The starting design was a nanobody (VHH) modelled against a GntR family transcriptional regulator from Bacillales, which it met with its CDR2 and CDR3 loops. Residues are numbered sequentially along each chain, without an antibody numbering scheme.

Target sequence: MFIQIEPLSNVPIYEQVTRQIIEGIARGDMGPGDTLPSVRSLAADLGVNMHTVNKSYHELEAKGIITIRAKSGAIIRSTEERALTPEQLQQIEKNLKPVVAEGMVLGATVDQIEHMMKKVFADLQLPAEGV

Starting nanobody: QVQLVESVGGLVQPGDSLRLSCAASGPTANKYPVAWFRQVPGKEREFVSHINSRGRAEYADSVEGRFTISRDSAKRTVYLQMNTLAPEDTAAYYCAAGKKPILVPFLEHKYDSWGQGTLVTVSS

In silico complex, binder last:
Amino acid sequence: MFIQIEPLSNVPIYEQVTRQIIEGIARGDMGPGDTLPSVRSLAADLGVNMHTVNKSYHELEAKGIITIRAKSGAIIRSTEERALTPEQLQQIEKNLKPVVAEGMVLGATVDQIEHMMKKVFADLQLPAEGV
Amino acid sequence: QVQLVESVGGLVQPGDSLRLSCAASGPTANKYPVAWFRQVPGKEREFVSHINSRGRAEYADSVEGRFTISRDSAKRTVYLQMNTLAPEDTAAYYCAAGKKPILVPFLEHKYDSWGQGTLVTVSS
């Protein structure tokens, strides 16, 4: 997993960090039981304020993706610990709706949106079998 | 501590391929993140590629699409397959390993162990 910060982006830096960690976990770049660096270490490596990385880690913990460990960074939670709830699924659908609606207003067909979803899954998929 | 030994490099022609290996010894050596760096004499060392403990690869823009990093956990070895070599790829190549997850792979100080380097020459 490689985190790159775009300081001139419209996306807040903490959100860039959060998104890249989530996408990296989804791709299998890191997984259950792996550790993230301490807030201080990652902030130094990225050249950003510690509060920025701390905000990202707290967001990830609130989503149930990581467990923050005092002074020791964070651990990625196992799938058994992250069982998808109906409330989490509903929240994901709620977040997805505005993106789909924008596509529809711009003239995307249902077939185009479904195709984009397949491409997103392919981009996020890893070989299921590893060493 | 982890010890790293690069394969012998070589002299090749433009367009040729070459495969470097980085053999690691020591406890849990096959679980460490590994990177390749290179240095043209008189210049700063530069990032080439990184592979994490789960086998996920990152590449510098200058080598992406031409170079492939891989690992064989059973042999405790990381490989750098270099295709379509050009004179600009002439450098001393170093493998490096860290003991902790590395999320900014080009930062040399994140790597705790370094090989001695191996020279790759692409004739001009």
């Amino acid at each position: 997993m490689f985190i790159q910060i775009e300081p001139l982006s419209n996306v807040p830096i903490y959100e860039q960090v959060t998104r890249q960690i989530i996408e990296g976990i989804a791709r299998g770049d890191m997984g259950p039981g792996d550790t993230l660096p301490s807030v201080r270490s990652l902030a130094a490596d990225l050249g950003v304020n510690m509060h920025t990385v701390n905000k990202s880690y707290h967001e990830l913990e609130a989503k149930g993706i990581i467990t923050i460990r005092a002074k020791s960074g964070a651990i990625i939670r196992s799938t058994e610990e992250r069982a998808l709830t109906p409330e989490q699924l509903q929240q994901i659908e709620k977040n997805l709706k505005p993106v789909v609606a924008e596509g529809m207003v711009l003239g995307a067909t249902v077939d185009q949106i479904e195709h984009m979803m397949k491409k997103v899954f392919a981009d996020l998929q890893l070989p299921a079998e590893g060493v | 501590q982890v010890q790293l030994v690069e394969s012998v490099g070589g002299l090749v022609q433009p367009g040729d391929s070459l495969r470097l290996s980085c053999a690691a010894s020591g406890p849990t050596a096959n679980k460490y993140p590994v990177a390749w760096f290179r240095q043209v004499p008189g210049k700063e060392r530069e990032f080439v590629s990184h592979i994490n403990s789960r086998g996920r690869a990152e590449y510098a823009d200058s080598v992406e699409g031409r170079f492939t990093i891989s690992r064989d956990s059973a042999k405790r070895t990381v490989y750098l397959q270099m295709n379509t070599l050009a004179p600009e790829d002439t450098a001393a190549y170093y493998c490096a390993a860290g003991k902790k997850p590395i999320l900014v792979p080009f930062l040399e100080h994140k790597y705790d162990s370094w090989g001695q380097g191996t020279l790759v020459t692409v004739s001009s």

CDR2 lay against a polar stretch of the target. Binder Asn52 hydrogen-bonded to the backbone of target Asp29, while binder Arg54 and Arg56 formed salt bridges with target Asp34 and Asp29, respectively. In CDR3, Leu103 sat among nonpolar target residues, and Pro105 and Phe106 joined Glu58 of CDR2 around target Phe2. Binder Val104, Leu107 and Lys110 rested on the helix carrying target Asp45.

All structures and binding changes described here were computed predictions, and none was measured.

## Step 1: E58Y

Replacing Glu58 in CDR2 with tyrosine improved predicted binding. The glutamate had touched target Phe2 but placed its negative charge near target Asp29. Tyrosine kept the Phe2 contact without that charge. Relief of repulsion probably helped, and an aromatic ring may also have been a better partner for phenylalanine. This variant became the template, the best design so far and the basis for further replacements.

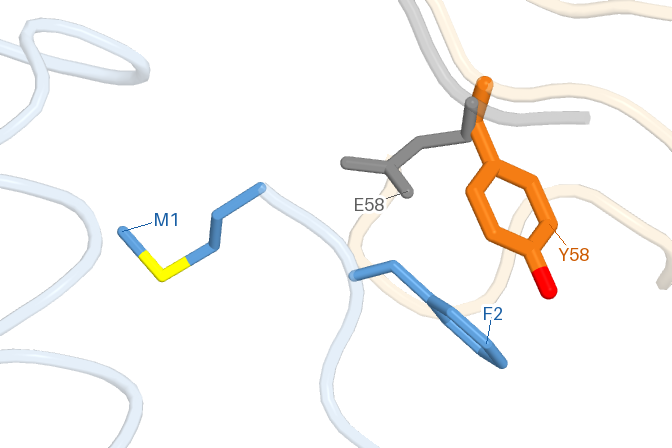
E58Y beside target Met1 and Phe2, with the old side chain in gray, the new one in orange and target residues in blue. Each close-up shows one of several predicted models, with close polar atoms joined by dashes; only those that persist from model to model count as bonds in the text.

## Step 2: L103W

Tryptophan at CDR3 position 103 greatly reduced predicted binding. Leucine had nestled against target Met1, Ile3, Pro37 and Leu42, with a main-chain hydrogen bond to Ile3. Tryptophan kept these contacts and also reached target Ile21, Met30 and Leu36. Elsewhere, however, binder Lys110 lost its hydrogen bond to target Ser41, and binder Arg54 lost contact with target Gly31. The bulky ring may have fitted only at the expense of its surroundings, so a wider reach brought no benefit. The template kept leucine.

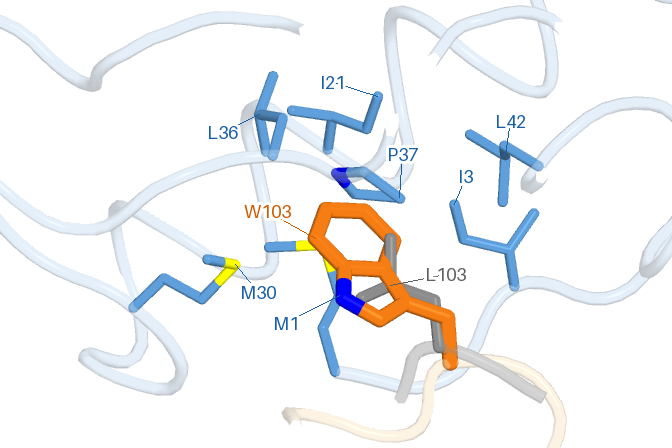
L103W among target Met1, Ile3, Ile21, Met30, Leu36, Pro37 and Leu42.

## Step 3: L103R

With arginine at the same position, predicted binding was sharply reduced. The nanobody could not be placed reliably on the target, so its new contacts were unknown. Leucine's surroundings were hydrophobic, and the likely difficulty was the cost of removing a charged group from water to put it there.

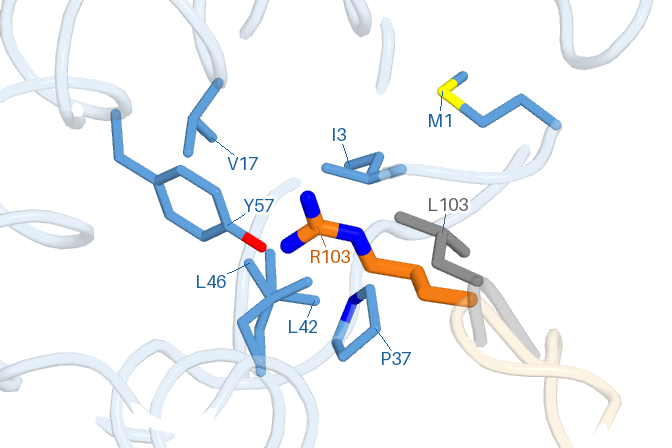
L103R laid onto the template's pose, near target Ile3, Val17, Pro37, Leu42, Leu46 and Tyr57.

## Step 4: R54Y

The CDR2 replacement R54Y caused a large reduction in predicted binding. Arginine had lain along target Met30 and Gly31 and formed a salt bridge with Asp34. Tyrosine touched target Asp29, Met30 and Asp34, and hydrogen-bonded to Asp34 and the Gly31 backbone. On this acidic surface, neutral hydrogen bonds apparently could not stand in for a charge pair, and Arg54 stayed.

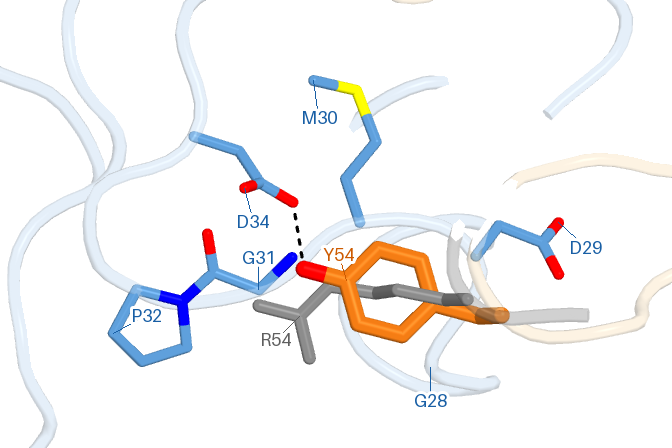
R54Y with target Asp29, Met30, Gly31, Pro32 and Asp34.

## Step 5: K100G

Predicted binding was essentially unchanged when Lys100 in CDR3 became glycine. Neither residue made a persistent contact with the target, which may be why a whole side chain and its charge could be removed with so little effect. The replacement was not carried forward.

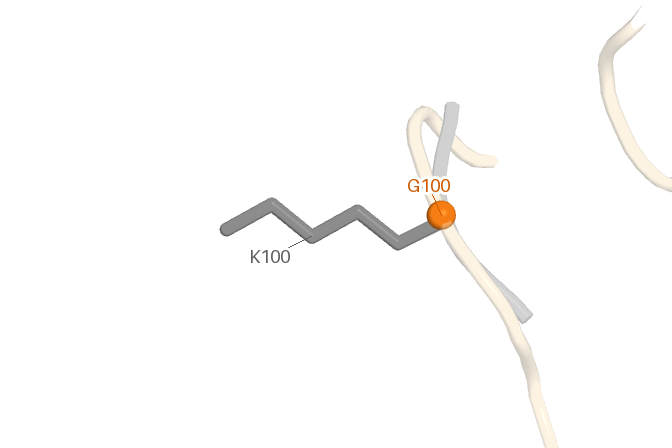
K100G, with no target residue near enough to be shown.

## Step 6: K110H

Exchanging Lys110 in CDR3 for histidine strongly reduced predicted binding. This lysine had formed a salt bridge with target Asp45 and a hydrogen bond to Ser41, one helical turn away. His110 hydrogen-bonded to Asp45, as the binder's neighbouring His109 now did, but the salt bridge and the Ser41 bond were gone. Histidine, shorter and mostly uncharged at neutral pH, probably lacked the reach and charge to do the same work. Lysine was retained.

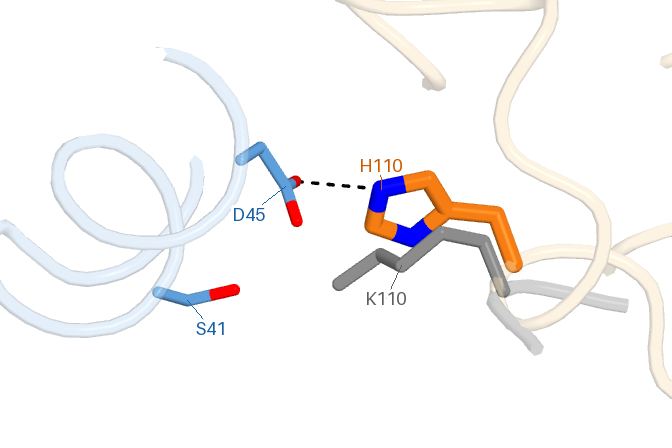
K110H facing target Ser41 and Asp45.

## Step 7: L103V

Valine in place of binder Leu103 reduced predicted binding, though less severely than tryptophan or arginine. It preserved the contacts with target Met1 and Ile3, including the main-chain hydrogen bond, but no longer reached Pro37 or Leu42. Its nonpolar chemistry seemed suitable, while its shorter side chain probably left the pocket partly empty.

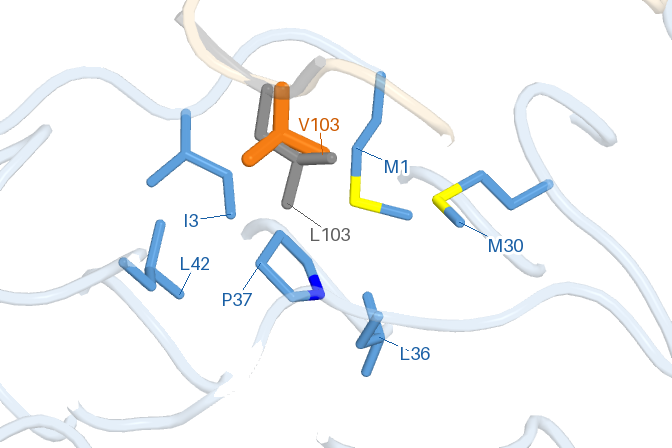
L103V with target Met1, Ile3, Pro37 and Leu42.

## Step 8: L103P

Proline at binder position 103 reduced predicted binding by a wide margin, and no dependable arrangement of the complex emerged. Proline lacks a backbone amide hydrogen and restricts the shape of the chain. It may therefore have disrupted the main-chain pairing with target Ile3, besides filling less of the pocket than leucine.

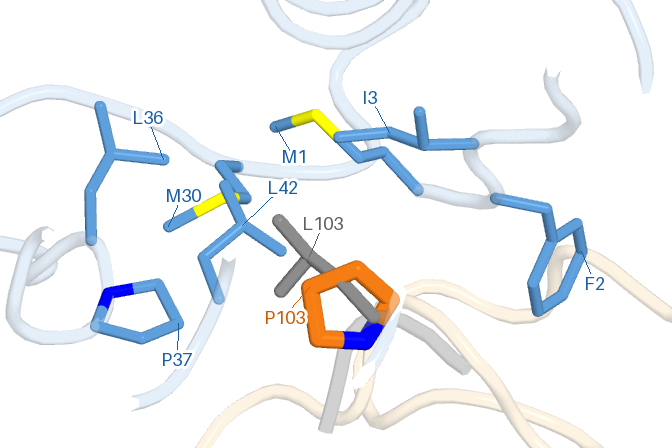
L103P near target Met1, Phe2, Ile3, Pro37 and Leu42.

## Step 9: L103H

Predicted binding was much reduced with histidine at position 103. The main-chain bond to target Ile3 and the Pro37 contact survived, and a hydrogen bond to the Met1 backbone appeared, but close packing against Met1, Ile3 and Leu42 was lost. CDR2 contacts also rearranged, with binder Asn52 releasing the backbone of target Asp29. Together, the replacements at this position suggested a pocket suited to a nonpolar side chain of leucine's size and shape. Leu103 remained in the template.

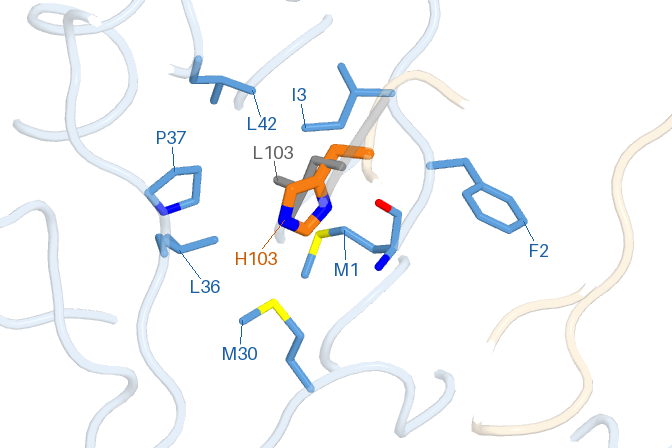
L103H alongside target Met1, Ile3, Pro37 and Leu42.

## Step 10: R56D

Reversing the charge at CDR2 position 56 greatly reduced predicted binding. In the template, Arg56 formed a salt bridge with target Asp29, hydrogen-bonded to the backbone of target Arg27 and touched target Pro127. The aspartate variant had no trustworthy placement from which to read contacts. A plausible explanation was that attraction to Asp29 had become repulsion, the kind of mismatch removed in step 1. Arginine was kept.

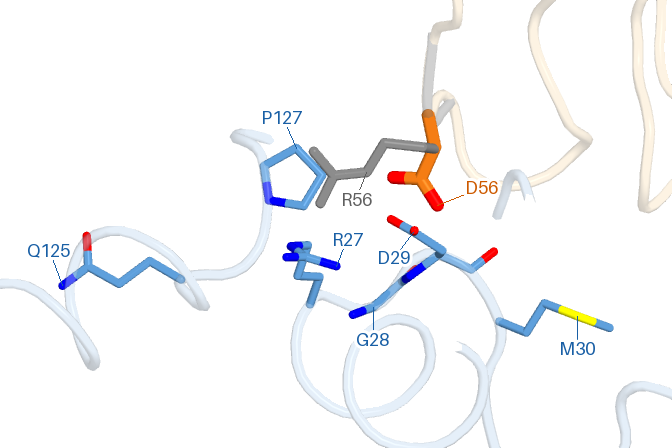
R56D superimposed on the template's pose, with target Arg27, Asp29 and Pro127.

## Step 11: K110Y

Replacing binder Lys110 with tyrosine brought a large reduction in predicted binding. The new residue lay against target Asp45 and hydrogen-bonded to it, but provided neither the salt bridge nor the bond to Ser41. The nanobody also shifted, and its Arg54 lost contact with target Met30 and Gly31. Histidine and tyrosine had thus given up the same interactions, suggesting that a hydrogen bond to Asp45 was no substitute for lysine's charged tip. The template stayed as it was.

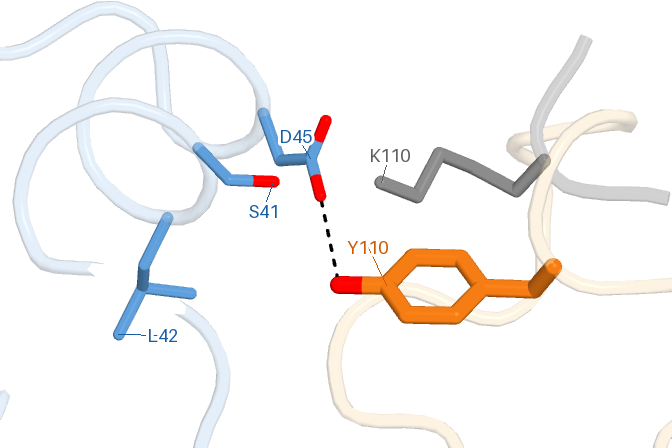
K110Y beside target Ser41, Leu42 and Asp45.

## Step 12: I102V

Shortening Ile102 in CDR3 to valine reduced predicted binding. Both side chains only grazed target Met1, so the local contacts did not explain the result. Binder Glu64 came near the similarly charged target Glu129 in this variant, but whether that contributed was uncertain. Isoleucine was retained.

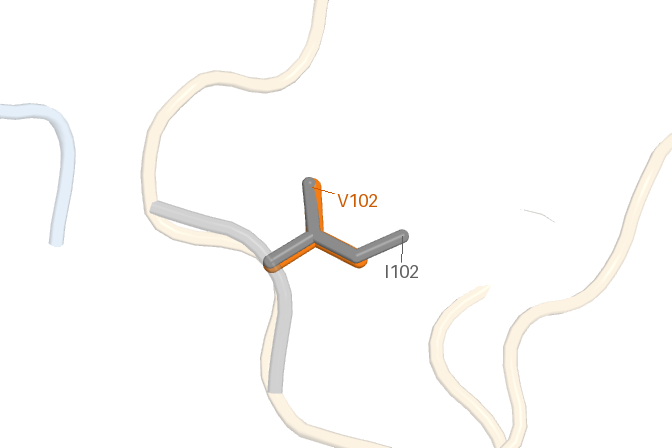
I102V, with no target residue within drawing range.

## Step 13: H109Y

Changing His109 in CDR3 to tyrosine improved predicted binding. Histidine had made only glancing contact with target Asp45, whereas tyrosine formed a hydrogen bond to it. The longer side chain probably brought its hydroxyl within reach of the carboxylate. Unlike tyrosine at position 110, it added this bond while leaving the Lys110 salt bridge in place. The template now carried E58Y+H109Y.

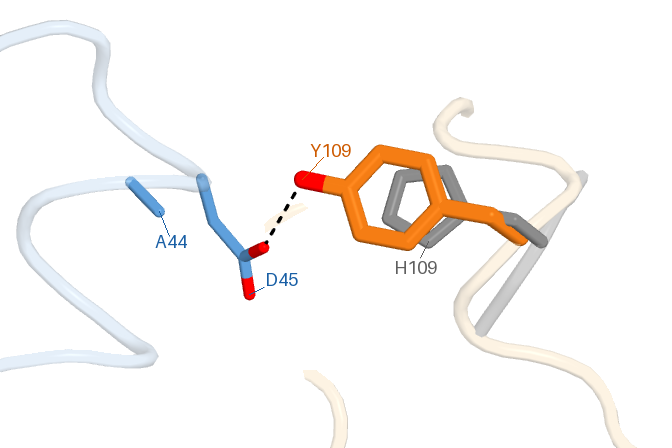
H109Y next to target Ala44 and Asp45.

## Step 14: I102R

Arginine at binder position 102 severely reduced predicted binding relative to the new template. Isoleucine had merely brushed target Met1, and the variant could not be positioned with confidence, leaving no explanation in the contacts. Since valine had also been unfavorable, Ile102 may have helped to shape the loop beside Leu103. It was left in place.

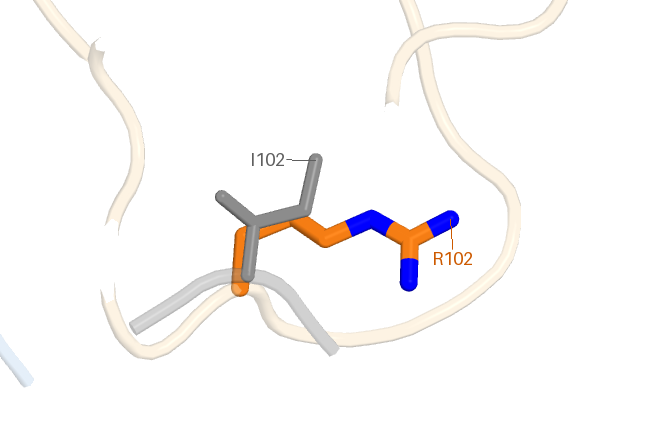
I102R, shown without target residues because none lay close enough.

## Step 15: T28N

The CDR1 replacement T28N left predicted binding about the same. Neither threonine nor asparagine engaged the target consistently, as would be expected outside the main interface. Binder Pro101 gained a contact with target Thr35 without evident benefit, and the template kept Thr28.

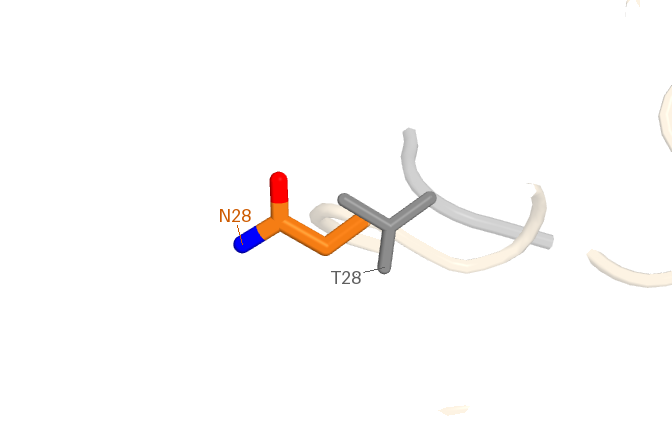
T28N, too far from the target for any of its residues to be drawn.

## Step 16: F106Y

With tyrosine replacing Phe106 in CDR3, predicted binding was practically unchanged. Both rings rested against target Phe2. The shared aromatic ring appeared to supply the contact, and the added hydroxyl found no hydrogen-bonding partner on the target. The replacement was not adopted.

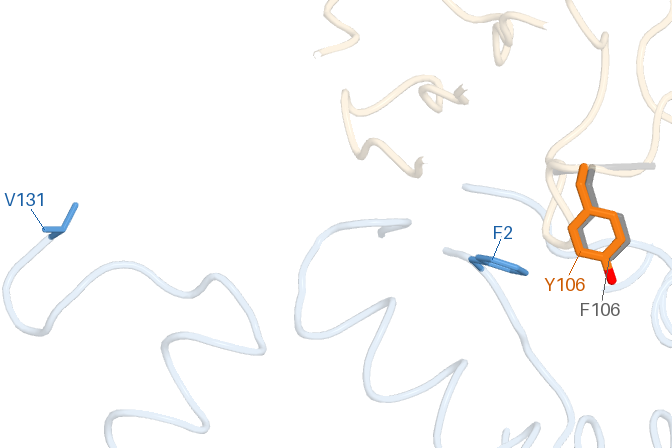
F106Y with target Phe2 and Val131.

## Step 17: P105A

Replacing Pro105 in CDR3 with alanine greatly reduced predicted binding. Alanine still touched target Phe2, as proline had, so no lost partner accounted for the effect. Proline's ring may have held the loop in a favorable conformation or fitted Phe2 more closely than a methyl group could. The template retained proline.

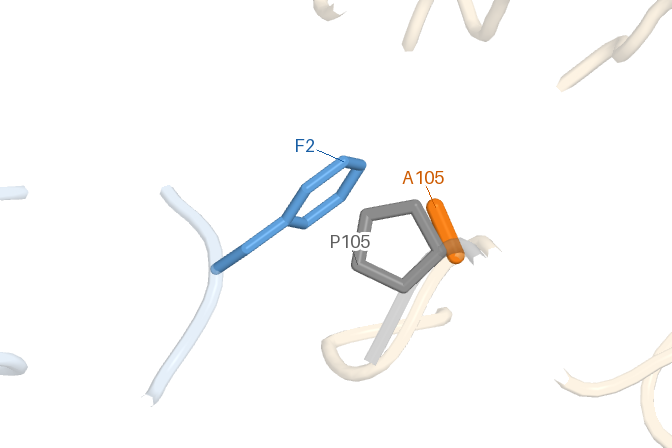
P105A against target Phe2.

## Step 18: P33N

Asparagine in place of Pro33 in CDR1 made no appreciable difference to predicted binding. Neither residue had a lasting contact with the target, although binder Pro101 picked up contacts with target Thr35 and Leu36 in the variant. Unlike Pro105, Pro33 seemed to contribute little to the interface. The replacement was not carried forward.

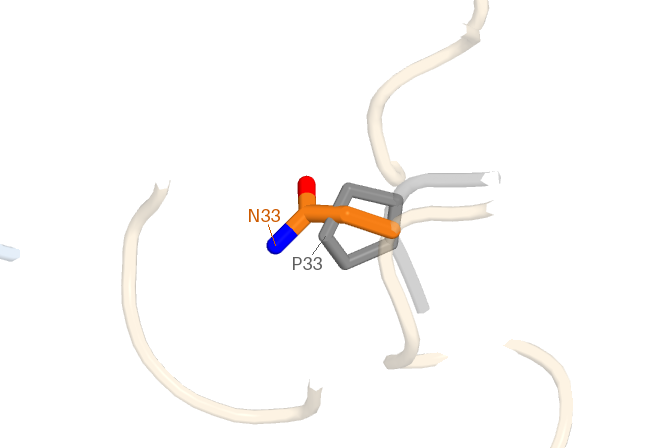
P33N, with no target residue close enough to appear.

## The resulting design

The best design overall was E58Y+H109Y. Its predicted binding was greatly improved over the starting nanobody, and its interface was modelled with moderate confidence. In that model, binder Tyr58 lay against target Met1 and Phe2 and hydrogen-bonded to their backbones and to Asp29, while binder Tyr109 bonded to target Asp45.

Final nanobody: QVQLVESVGGLVQPGDSLRLSCAASGPTANKYPVAWFRQVPGKEREFVSHINSRGRAYYADSVEGRFTISRDSAKRTVYLQMNTLAPEDTAAYYCAAGKKPILVPFLEYKYDSWGQGTLVTVSS

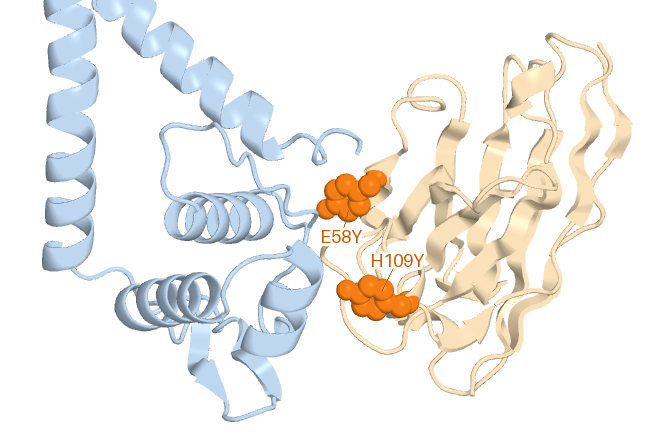
The whole final complex, with the target in pale blue, the binder in pale orange and the E58Y+H109Y side chains as orange spheres.

Against this target, the predictions favored a closely fitted hydrophobic anchor flanked by positive charges. The anchor was binder Leu103, which paired with the backbone of target Ile3 and reached Pro37 and Leu42. Larger, smaller, polar and charged replacements all fared worse. Nearby in the binder, Ile102 and Pro105 were preferred, possibly for loop shape, while position 106 accepted either phenylalanine or tyrosine.

The target's aspartates favored arginine at binder positions 54 and 56, facing Asp34 and Asp29, and lysine at 110, facing Asp45. Tyrosines at 58 and 109 supplemented these salt bridges with hydrogen bonds, whereas the replacements tried at 28, 33 and 100 mattered little. The predictions argued against placing negative charge near target Asp29, trading a salt bridge for neutral hydrogen bonds, or disturbing the fit of the CDR3 anchor.